Client: The target is an ABM domain-containing protein from Gammaproteobacteria, possibly just one domain of it: MYGFILHAHTRPERAEAFEQLFRAYVEPSRAEPGCVQYHMLRDAADPSQFIFFEVWASREAFAEHTALPHMRAFSERRMDYLQRDFEIREIEMLSA

The starting minibinder is: SNKFAGVDYKNMSKEERKELVEEIKEDFLEKIEEWEEKVENGEKVSLKEVNEQTEEYLKLVKDVGGASKFADEATQEMGAAYMPLYLLIKR

Predicted structure:
Amino acid sequence: MYGFILHAHTRPERAEAFEQLFRAYVEPSRAEPGCVQYHMLRDAADPSQFIFFEVWASREAFAEHTALPHMRAFSERRMDYLQRDFEIREIEMLSA
Amino acid sequence: SNKFAGVDYKNMSKEERKELVEEIKEDFLEKIEEWEEKVENGEKVSLKEVNEQTEEYLKLVKDVGGASKFADEATQEMGAAYMPLYLLIKR
């Protein structure tokens, strides 16, 4: 299992575009064979701050996800959306 | 490569770029439909080829349209169309 919390610090003027893009990816990402948990969250007080809670069957399963063409294309231009790069904290699942 | 290789978009107006982005998107969506039809008919479809062309089209949309709303919308629509095909091939 490979689980993490990812913080996406979007530029305020790009937050809506980021949200629309990644909302479209939630269900397809959950359908990937290696996806165990996938939740897209927004800070309740700051609509420009997003959080992704993800658990993948392995680091390799996550690597396959990030290597998909739409993820690679996003990654190339990600700073068009972000104030600073993603912050990732690895976590352990202690409950279902 | 695709049929848009060699198009000089750098001197295009914003409206011309918007029209080009729409053409790129529609051509890609047609390719997705063609690939889906092949899979549904039992024909072999190369995931490697699908992924390479998808990445090429998505990067081109961003190169032509930049951080514009029309490029964002095209990108979202194209990615959303790609994912069901990917899952269909992988199953």
């Amino acid at each position: 299992m490979y689980g993490f919390i990812l913080h996406a610090h979007t530029r305020p003027e790009r937050a809506e575009a980021f949200e629309q893009l990644f909302r479209a990816y939630v269900e397809p990402s959950r359908a990937e064979p290696g996806c165990v948990q996938y939740h897209m969250l927004r800070d309740a007080a700051d609509p420009s701050q997003f959080i992704f809670f993800e658990v993948w069957a392995s680091r390799e399963a996550f690597a396959e996800h990030t290597a998909l063409p739409h993820m690679r294309a996003f990654s190339e231009r990600r700073m068009d959306y972000l104030q600073r790069d993603f912050e990732i904290r690895e976590i352990e699942m202690l409950s279902a | 490569s695709n049929k848009f290789a060699g198009v000089d978009y750098k001197n295009m107006s914003k409206e011309e770029r918007k029209e080009l982005v729409e053409e790129i998107k529609e051509d890609f969506l047609e390719k997705i439909e063609e690939w889906e039809e092949k899979v549904e008919n039992g024909e072999k479809v190369s995931l490697k080829e699908v992924n390479e062309q998808t990445e090429e089209y998505l990067k081109l949309v961003k190169d032509v349209g930049g951080a514009s709303k029309f490029a964002d919308e095209a990108t979202q629509e194209m990615g959303a169309a790609y994912m069901p095909l990917y899952l269909l091939i992988k199953r």

Where do they meet?

Consultant: On a mostly helical face of the target. The binder's second helix lies along target Pro69, His70, Arg72, Ala73, Glu76 and Arg77, and a binder loop reaches Arg14. Its third helix covers target Gln20, Leu21, Pro28, Ala31 and Leu68. All structures and effects on binding here are computed, not measured.

Client: Should mutating binder Met83 to Ser and Leu87 to Lys weaken binding?

Consultant: Yes, the prediction is far worse than the starting baseline. Met83 rests against target Pro28, Glu32, Leu68 and His70, while serine reaches only Pro28. Lys87 keeps leucine's contact with target Ala31 but brings a charge. Lost nonpolar packing is a likely cause.

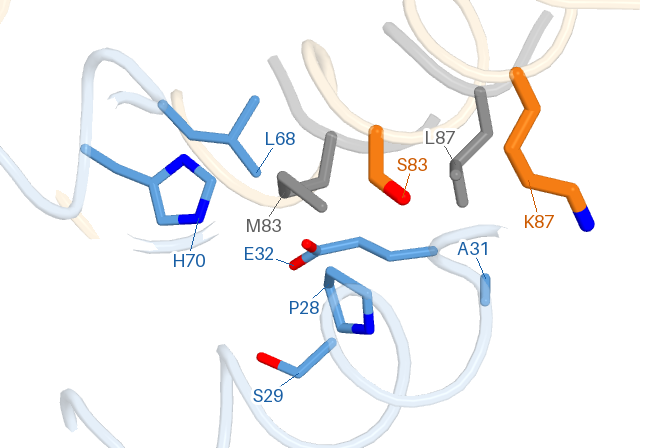
Binder Met83 to Ser and Leu87 to Lys near target Pro28, Ala31 and His70, with old side chains gray, new ones orange and target residues blue. Each close-up shows one of several predicted models, with close polar atoms joined by dashes; a bond that most other predictions lack is treated as absent in the text.

Client: Does Leu58 to Phe with Lys59 to Glu gain or lose affinity?

Consultant: It is predicted to lose affinity. Phe58 touches target His70 and Ala73, as leucine does. Lys59, however, forms a salt bridge with target Glu76, and glutamate replaces that attraction with neighboring negative charges, which probably contributes.

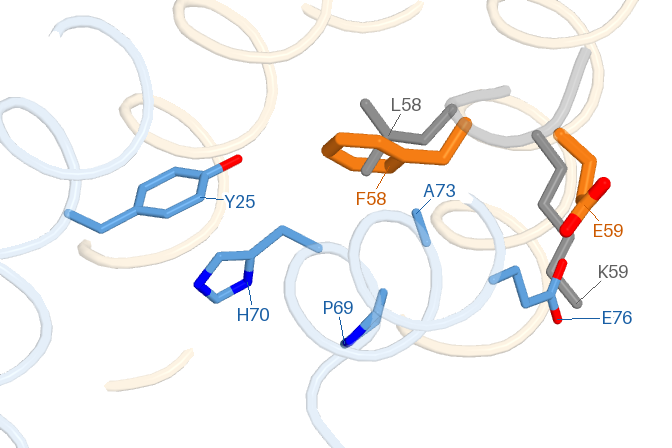
Binder Leu58 to Phe and Lys59 to Glu near target His70, Ala73 and Glu76.

Client: Would Tyr86 to Leu with Leu87 to His count as a gain of binding?

Consultant: No, modelled binding falls. Leu86 still meets target Leu68, and His87 keeps target Ala31 while adding Glu32. With no partner lost, the contacts don't explain the decline.

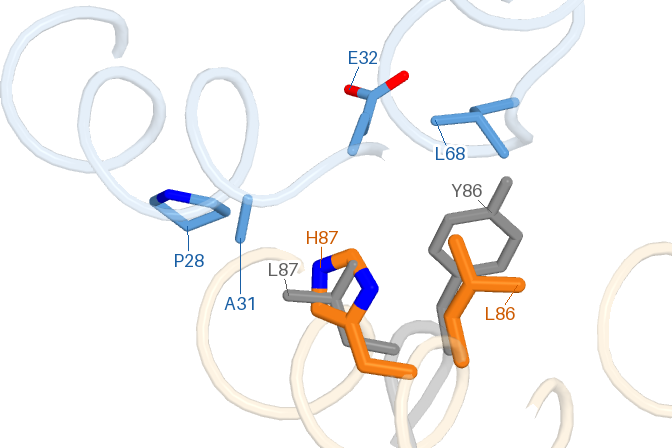
Binder Tyr86 to Leu and Leu87 to His near target Ala31, Glu32 and Leu68.

Client: Should Asn51 to Tyr with Ala67 to Gln bind worse than the baseline?

Consultant: Yes, far worse in the prediction. In the baseline, Asn51 lies against target Pro69, and the backbone of Ala67 hydrogen-bonds to target Arg14. Both replacements are larger, but the variant cannot be placed reliably, so the cause is unclear.

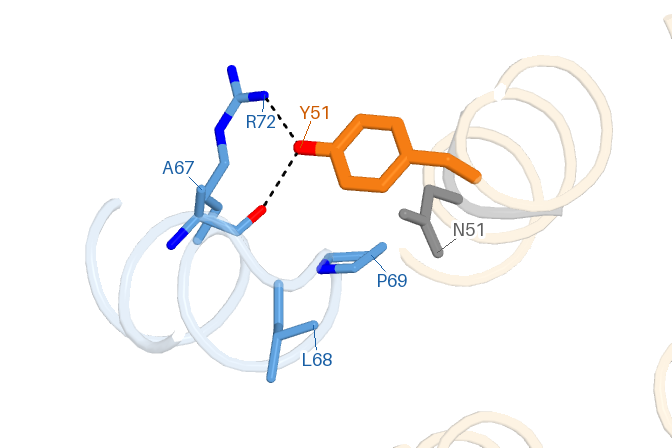
Binder Asn51 to Tyr near target Leu68, Pro69 and Arg72.

Client: Which way does affinity go with Asp72 to Glu and Tyr86 to Glu?

Consultant: Predicted affinity drops sharply, and no dependable arrangement emerges. Binder Asp72 pairs with target Arg14, touches Ala17 and hydrogen-bonds to Tyr81, a geometry that a longer acid might upset. Glu86 would also put a charge where tyrosine covers the target's nonpolar Leu68.

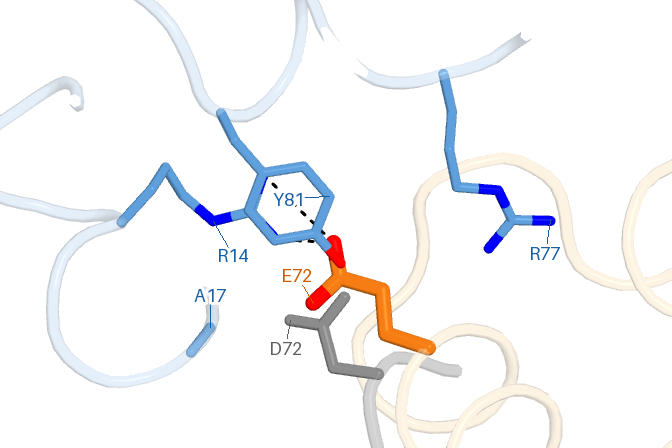
Binder Asp72 to Glu near target Arg14, Ala17 and Tyr81.

Client: Is Lys62 to Met with Thr75 to Leu a gain?

Consultant: No, computed binding is about the same. Lys62 hydrogen-bonds to target Arg77 and Tyr81 but sits near the target's positive Arg14. Methionine gives up both the bonds and the repulsion and nestles against target Ala73 and Arg77, perhaps an even trade. Position 75 only grazes the target with either residue.

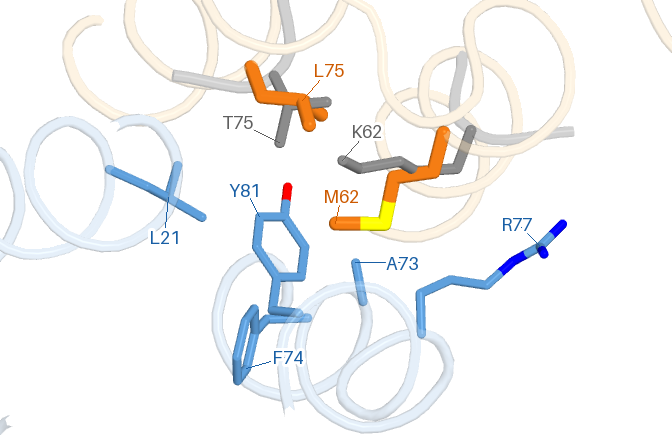
Binder Lys62 to Met and Thr75 to Leu near target Leu21, Ala73, Arg77 and Tyr81.

Client: Should Lys62 to Ile with Gln76 to Met bind worse?

Consultant: No, it is expected to roughly match the baseline. Ile62 finds the same partners as methionine, target Ala73 and Arg77. Binder Met76 keeps glutamine's contacts with target Gln20 and Leu21 and adds Ala24. Both positions appear to tolerate nonpolar side chains.

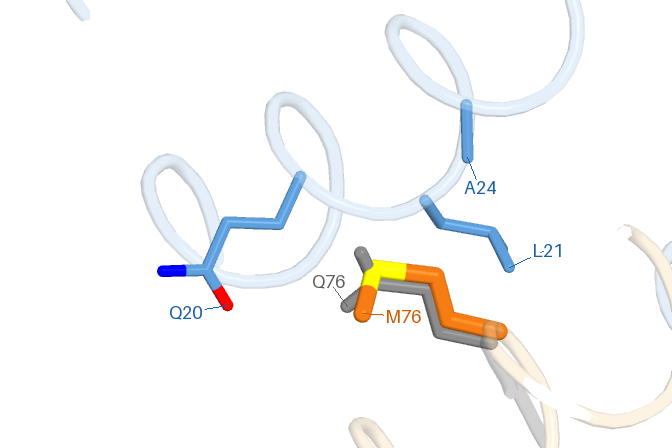
Binder Gln76 to Met near target Gln20, Leu21 and Ala24.

Client: Does Lys59 to Arg with Met83 to Phe gain or lose?

Consultant: Neither, as predicted affinity is about level. Arg59 preserves the salt bridge to target Glu76, though it approaches the target's positive Arg72. Phe83 keeps target Pro28 and His70, trading Glu32 and Leu68 for Tyr25. Unlike serine, it still seems to fill that patch.

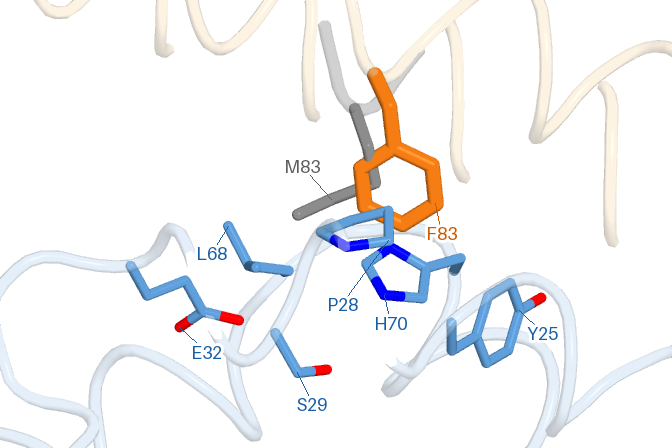
Binder Met83 to Phe near target Tyr25, Pro28 and His70.

Client: Would Asn51 to Phe with Lys59 to Tyr improve binding?

Consultant: No, predicted binding is much poorer, with no trustworthy placement. Tyrosine cannot form lysine's salt bridge to target Glu76. This is also another aromatic at binder position 51 in a badly affected design, hinting at limited room beside target Pro69, though neither is tested alone.

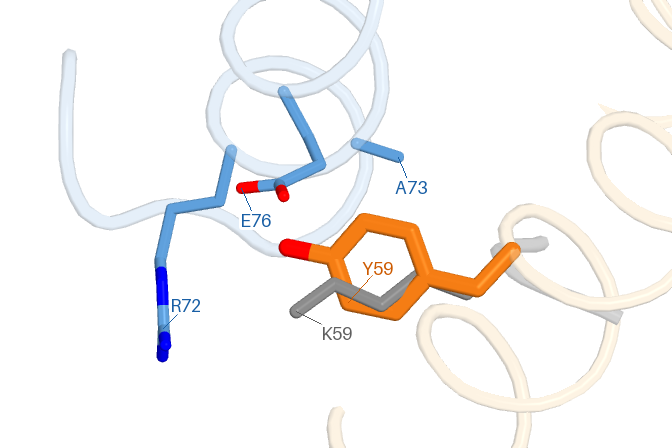
Binder Lys59 to Tyr near target Arg72, Ala73 and Glu76.

Client: Should Thr54 to Val with Gln76 to Trp fall below the baseline?

Consultant: Yes, it is predicted to bind worse. Val54 keeps threonine's contact with target Pro69. Binder Trp76 holds target Leu21 but loses Gln20, so its broad, rigid ring may fit less well than glutamine or methionine.

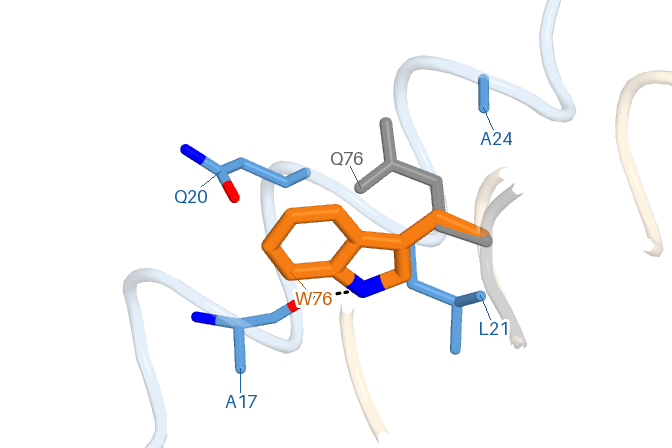
Binder Gln76 to Trp near target Gln20, Leu21 and Ala24.

Client: Does affinity rise or fall with Lys59 to Asn and Lys62 to Met?

Consultant: It is predicted to rise, and this design becomes the baseline. Asn59 leaves target Ala73 and Glu76 to lie against Arg77 and hydrogen-bond to it, while Met62 touches Ala73 and Arg77. Removing two lysines may suit this arginine-rich surface. Met62 appears earlier in a neutral design, which points toward Asn59 or the combination without settling it.

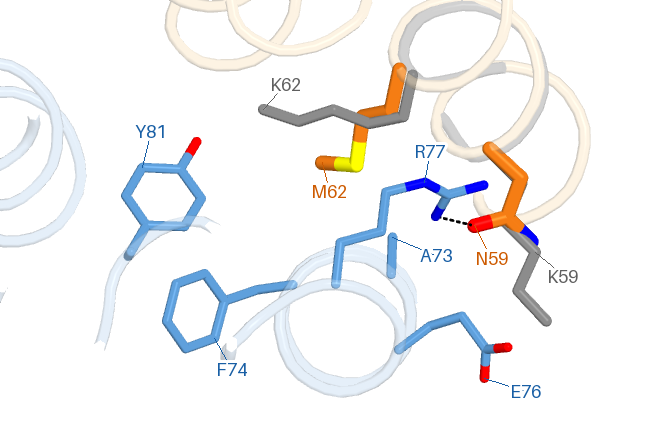
Binder Lys59 to Asn and Lys62 to Met near target Ala73, Glu76 and Arg77.

Client: With those carried forward, is Glu55 to Asp with Tyr82 to Trp a gain?

Consultant: No, it is a large predicted loss. Glu55 touches target Pro69 and forms a salt bridge with Arg72, while binder Tyr82 rests on target Pro69 and His70. A shorter acid or larger ring could disturb this area, but the variant's position is too uncertain to tell.

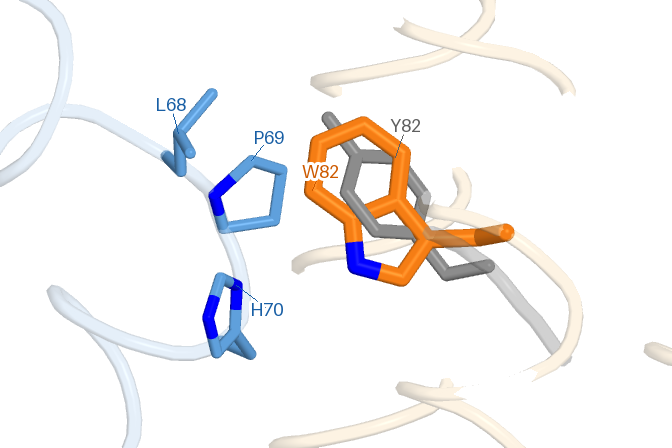
Binder Tyr82 to Trp near target Leu68, Pro69 and His70.

Client: Should Glu55 to Thr with Asp72 to Asn bind worse?

Consultant: Yes, far worse by prediction. Thr55 hardly reaches target Pro69 and Arg72. Binder Asn72 exchanges its links to target Arg14 and Tyr81 for a hydrogen bond to the Ala17 backbone. Two salt bridges vanish, and contacts with target Pro28 and Ala31 loosen, suggesting the acids help position the binder.

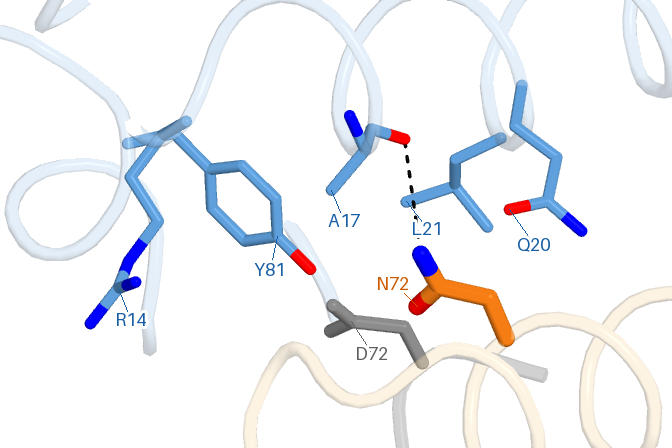
Binder Asp72 to Asn near target Arg14, Ala17 and Tyr81.

Client: Does Tyr82 to Arg with Leu87 to Asn gain or lose affinity?

Consultant: It loses a great deal in the prediction, with no reliable bound arrangement. The original side chains cover target Pro69, His70 and Ala31, and charged or polar replacements probably suit these largely nonpolar surfaces poorly.

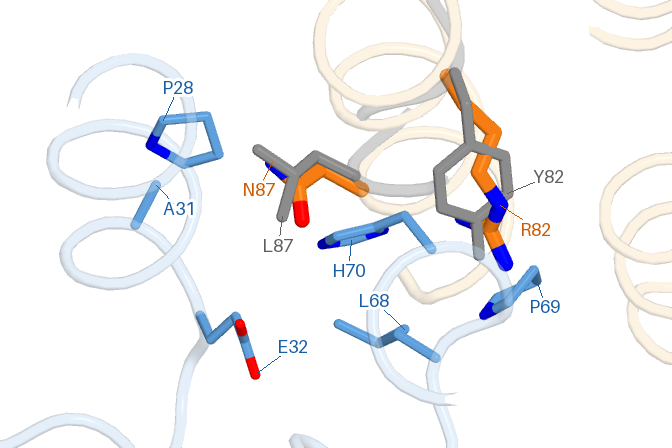
Binder Tyr82 to Arg and Leu87 to Asn near target Ala31, Pro69 and His70.

Client: Is Ala67 to His with Gln76 to Ile a gain of binding?

Consultant: Yes, a predicted gain, and it becomes the baseline. In the preceding baseline, both positions only brush the target. His67 now rests against target Arg14 and Asp80, and Ile76 against target Gln20, Leu21 and Ala24. Closer packing plausibly outweighs binder Asp72 losing its bonds to target Arg14 and Tyr81, though neither mutation can take sole credit.

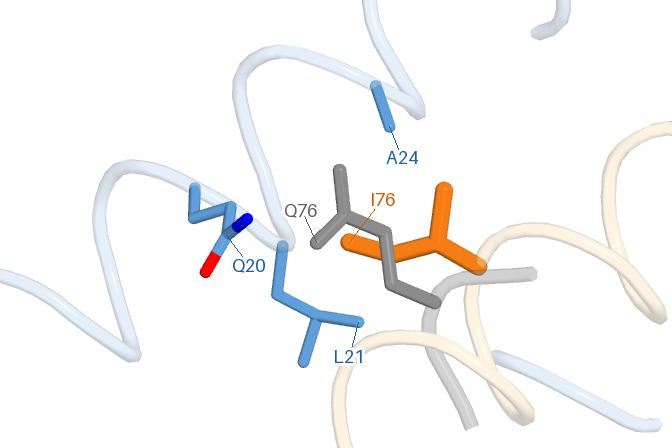
Binder Gln76 to Ile near target Gln20, Leu21 and Ala24.

Client: On this baseline, should Glu55 to Asp with Tyr82 to Trp bind worse?

Consultant: Yes, the prediction is again far worse. Asp55 keeps the salt bridge to target Arg72 but no longer nestles against that residue. Trp82 keeps target Leu68 and His70 but loses Pro69. Close fit may matter here, since new polar bonds elsewhere do not compensate.

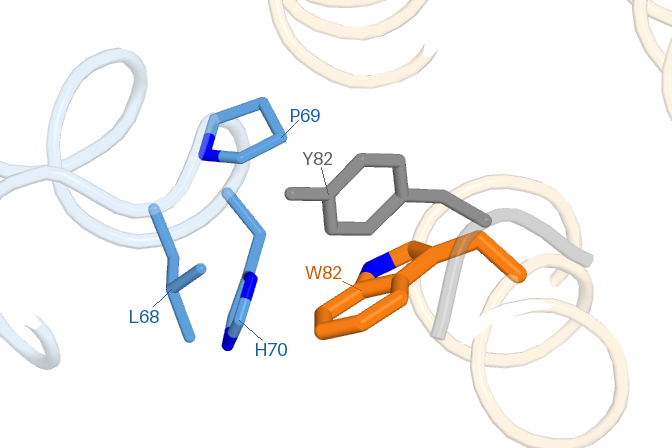
Binder Tyr82 to Trp near target Leu68, Pro69 and His70.

Client: Does Asn59 to Arg with Tyr82 to Arg gain or lose?

Consultant: It loses heavily in predicted affinity. Arg59 trades the bonds to target Arg77 for a salt bridge with Glu76. Arg82 touches target Pro69 and hydrogen-bonds to His70, but loses tyrosine's packing against Leu68 and His70. Arg59 appears earlier in a neutral design, so I suspect position 82 more, although undoing Asn59 may cost something too.

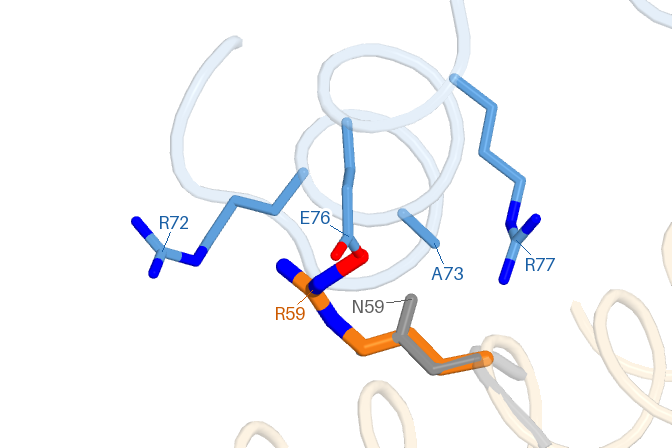
Binder Asn59 to Arg near target Arg72, Glu76 and Arg77.

Client: Which design is best overall?

Consultant: The one carrying Lys59 to Asn, Lys62 to Met, Ala67 to His and Gln76 to Ile. It is predicted to bind far better than the start, with a confidently modelled interface: SNKFAGVDYKNMSKEERKELVEEIKEDFLEKIEEWEEKVENGEKVSLKEVNEQTEEYLNLVMDVGGHSKFADEATIEMGAAYMPLYLLIKR

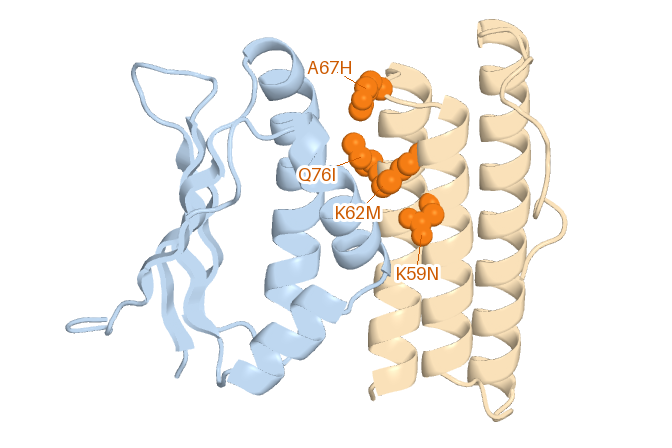
The final complex, with the target pale blue, the binder pale orange and side chains that differ from the start as orange spheres.

Client: What does this target want from a binder?

Consultant: The predictions favor close nonpolar packing supported by well-placed polar groups. Around target Leu68, Pro69 and His70, that means binder Leu58, Tyr82 and Tyr86. Target Pro28 and Ala31 suit methionine or phenylalanine at binder position 83 and leucine at 87, while target Gln20, Leu21 and Ala24 suit isoleucine at 76.

Near target Arg77, they favor binder Asn59 for hydrogen bonding, Met62 for packing and Asp63 for a salt bridge. Binder Glu55 pairs with target Arg72, Lys90 pairs with target Glu64, and His67 lies against target Arg14 and Asp80. Binder Asp72 is worth keeping, although its early bonds are absent from the final design.

They disfavor binder aromatics at 51, shorter side chains at 55, glutamate at 59, tryptophan at 76, tryptophan or arginine at 82, serine at 83 and polar residues at 87. Since mutations come in pairs, each single-position preference remains an inference.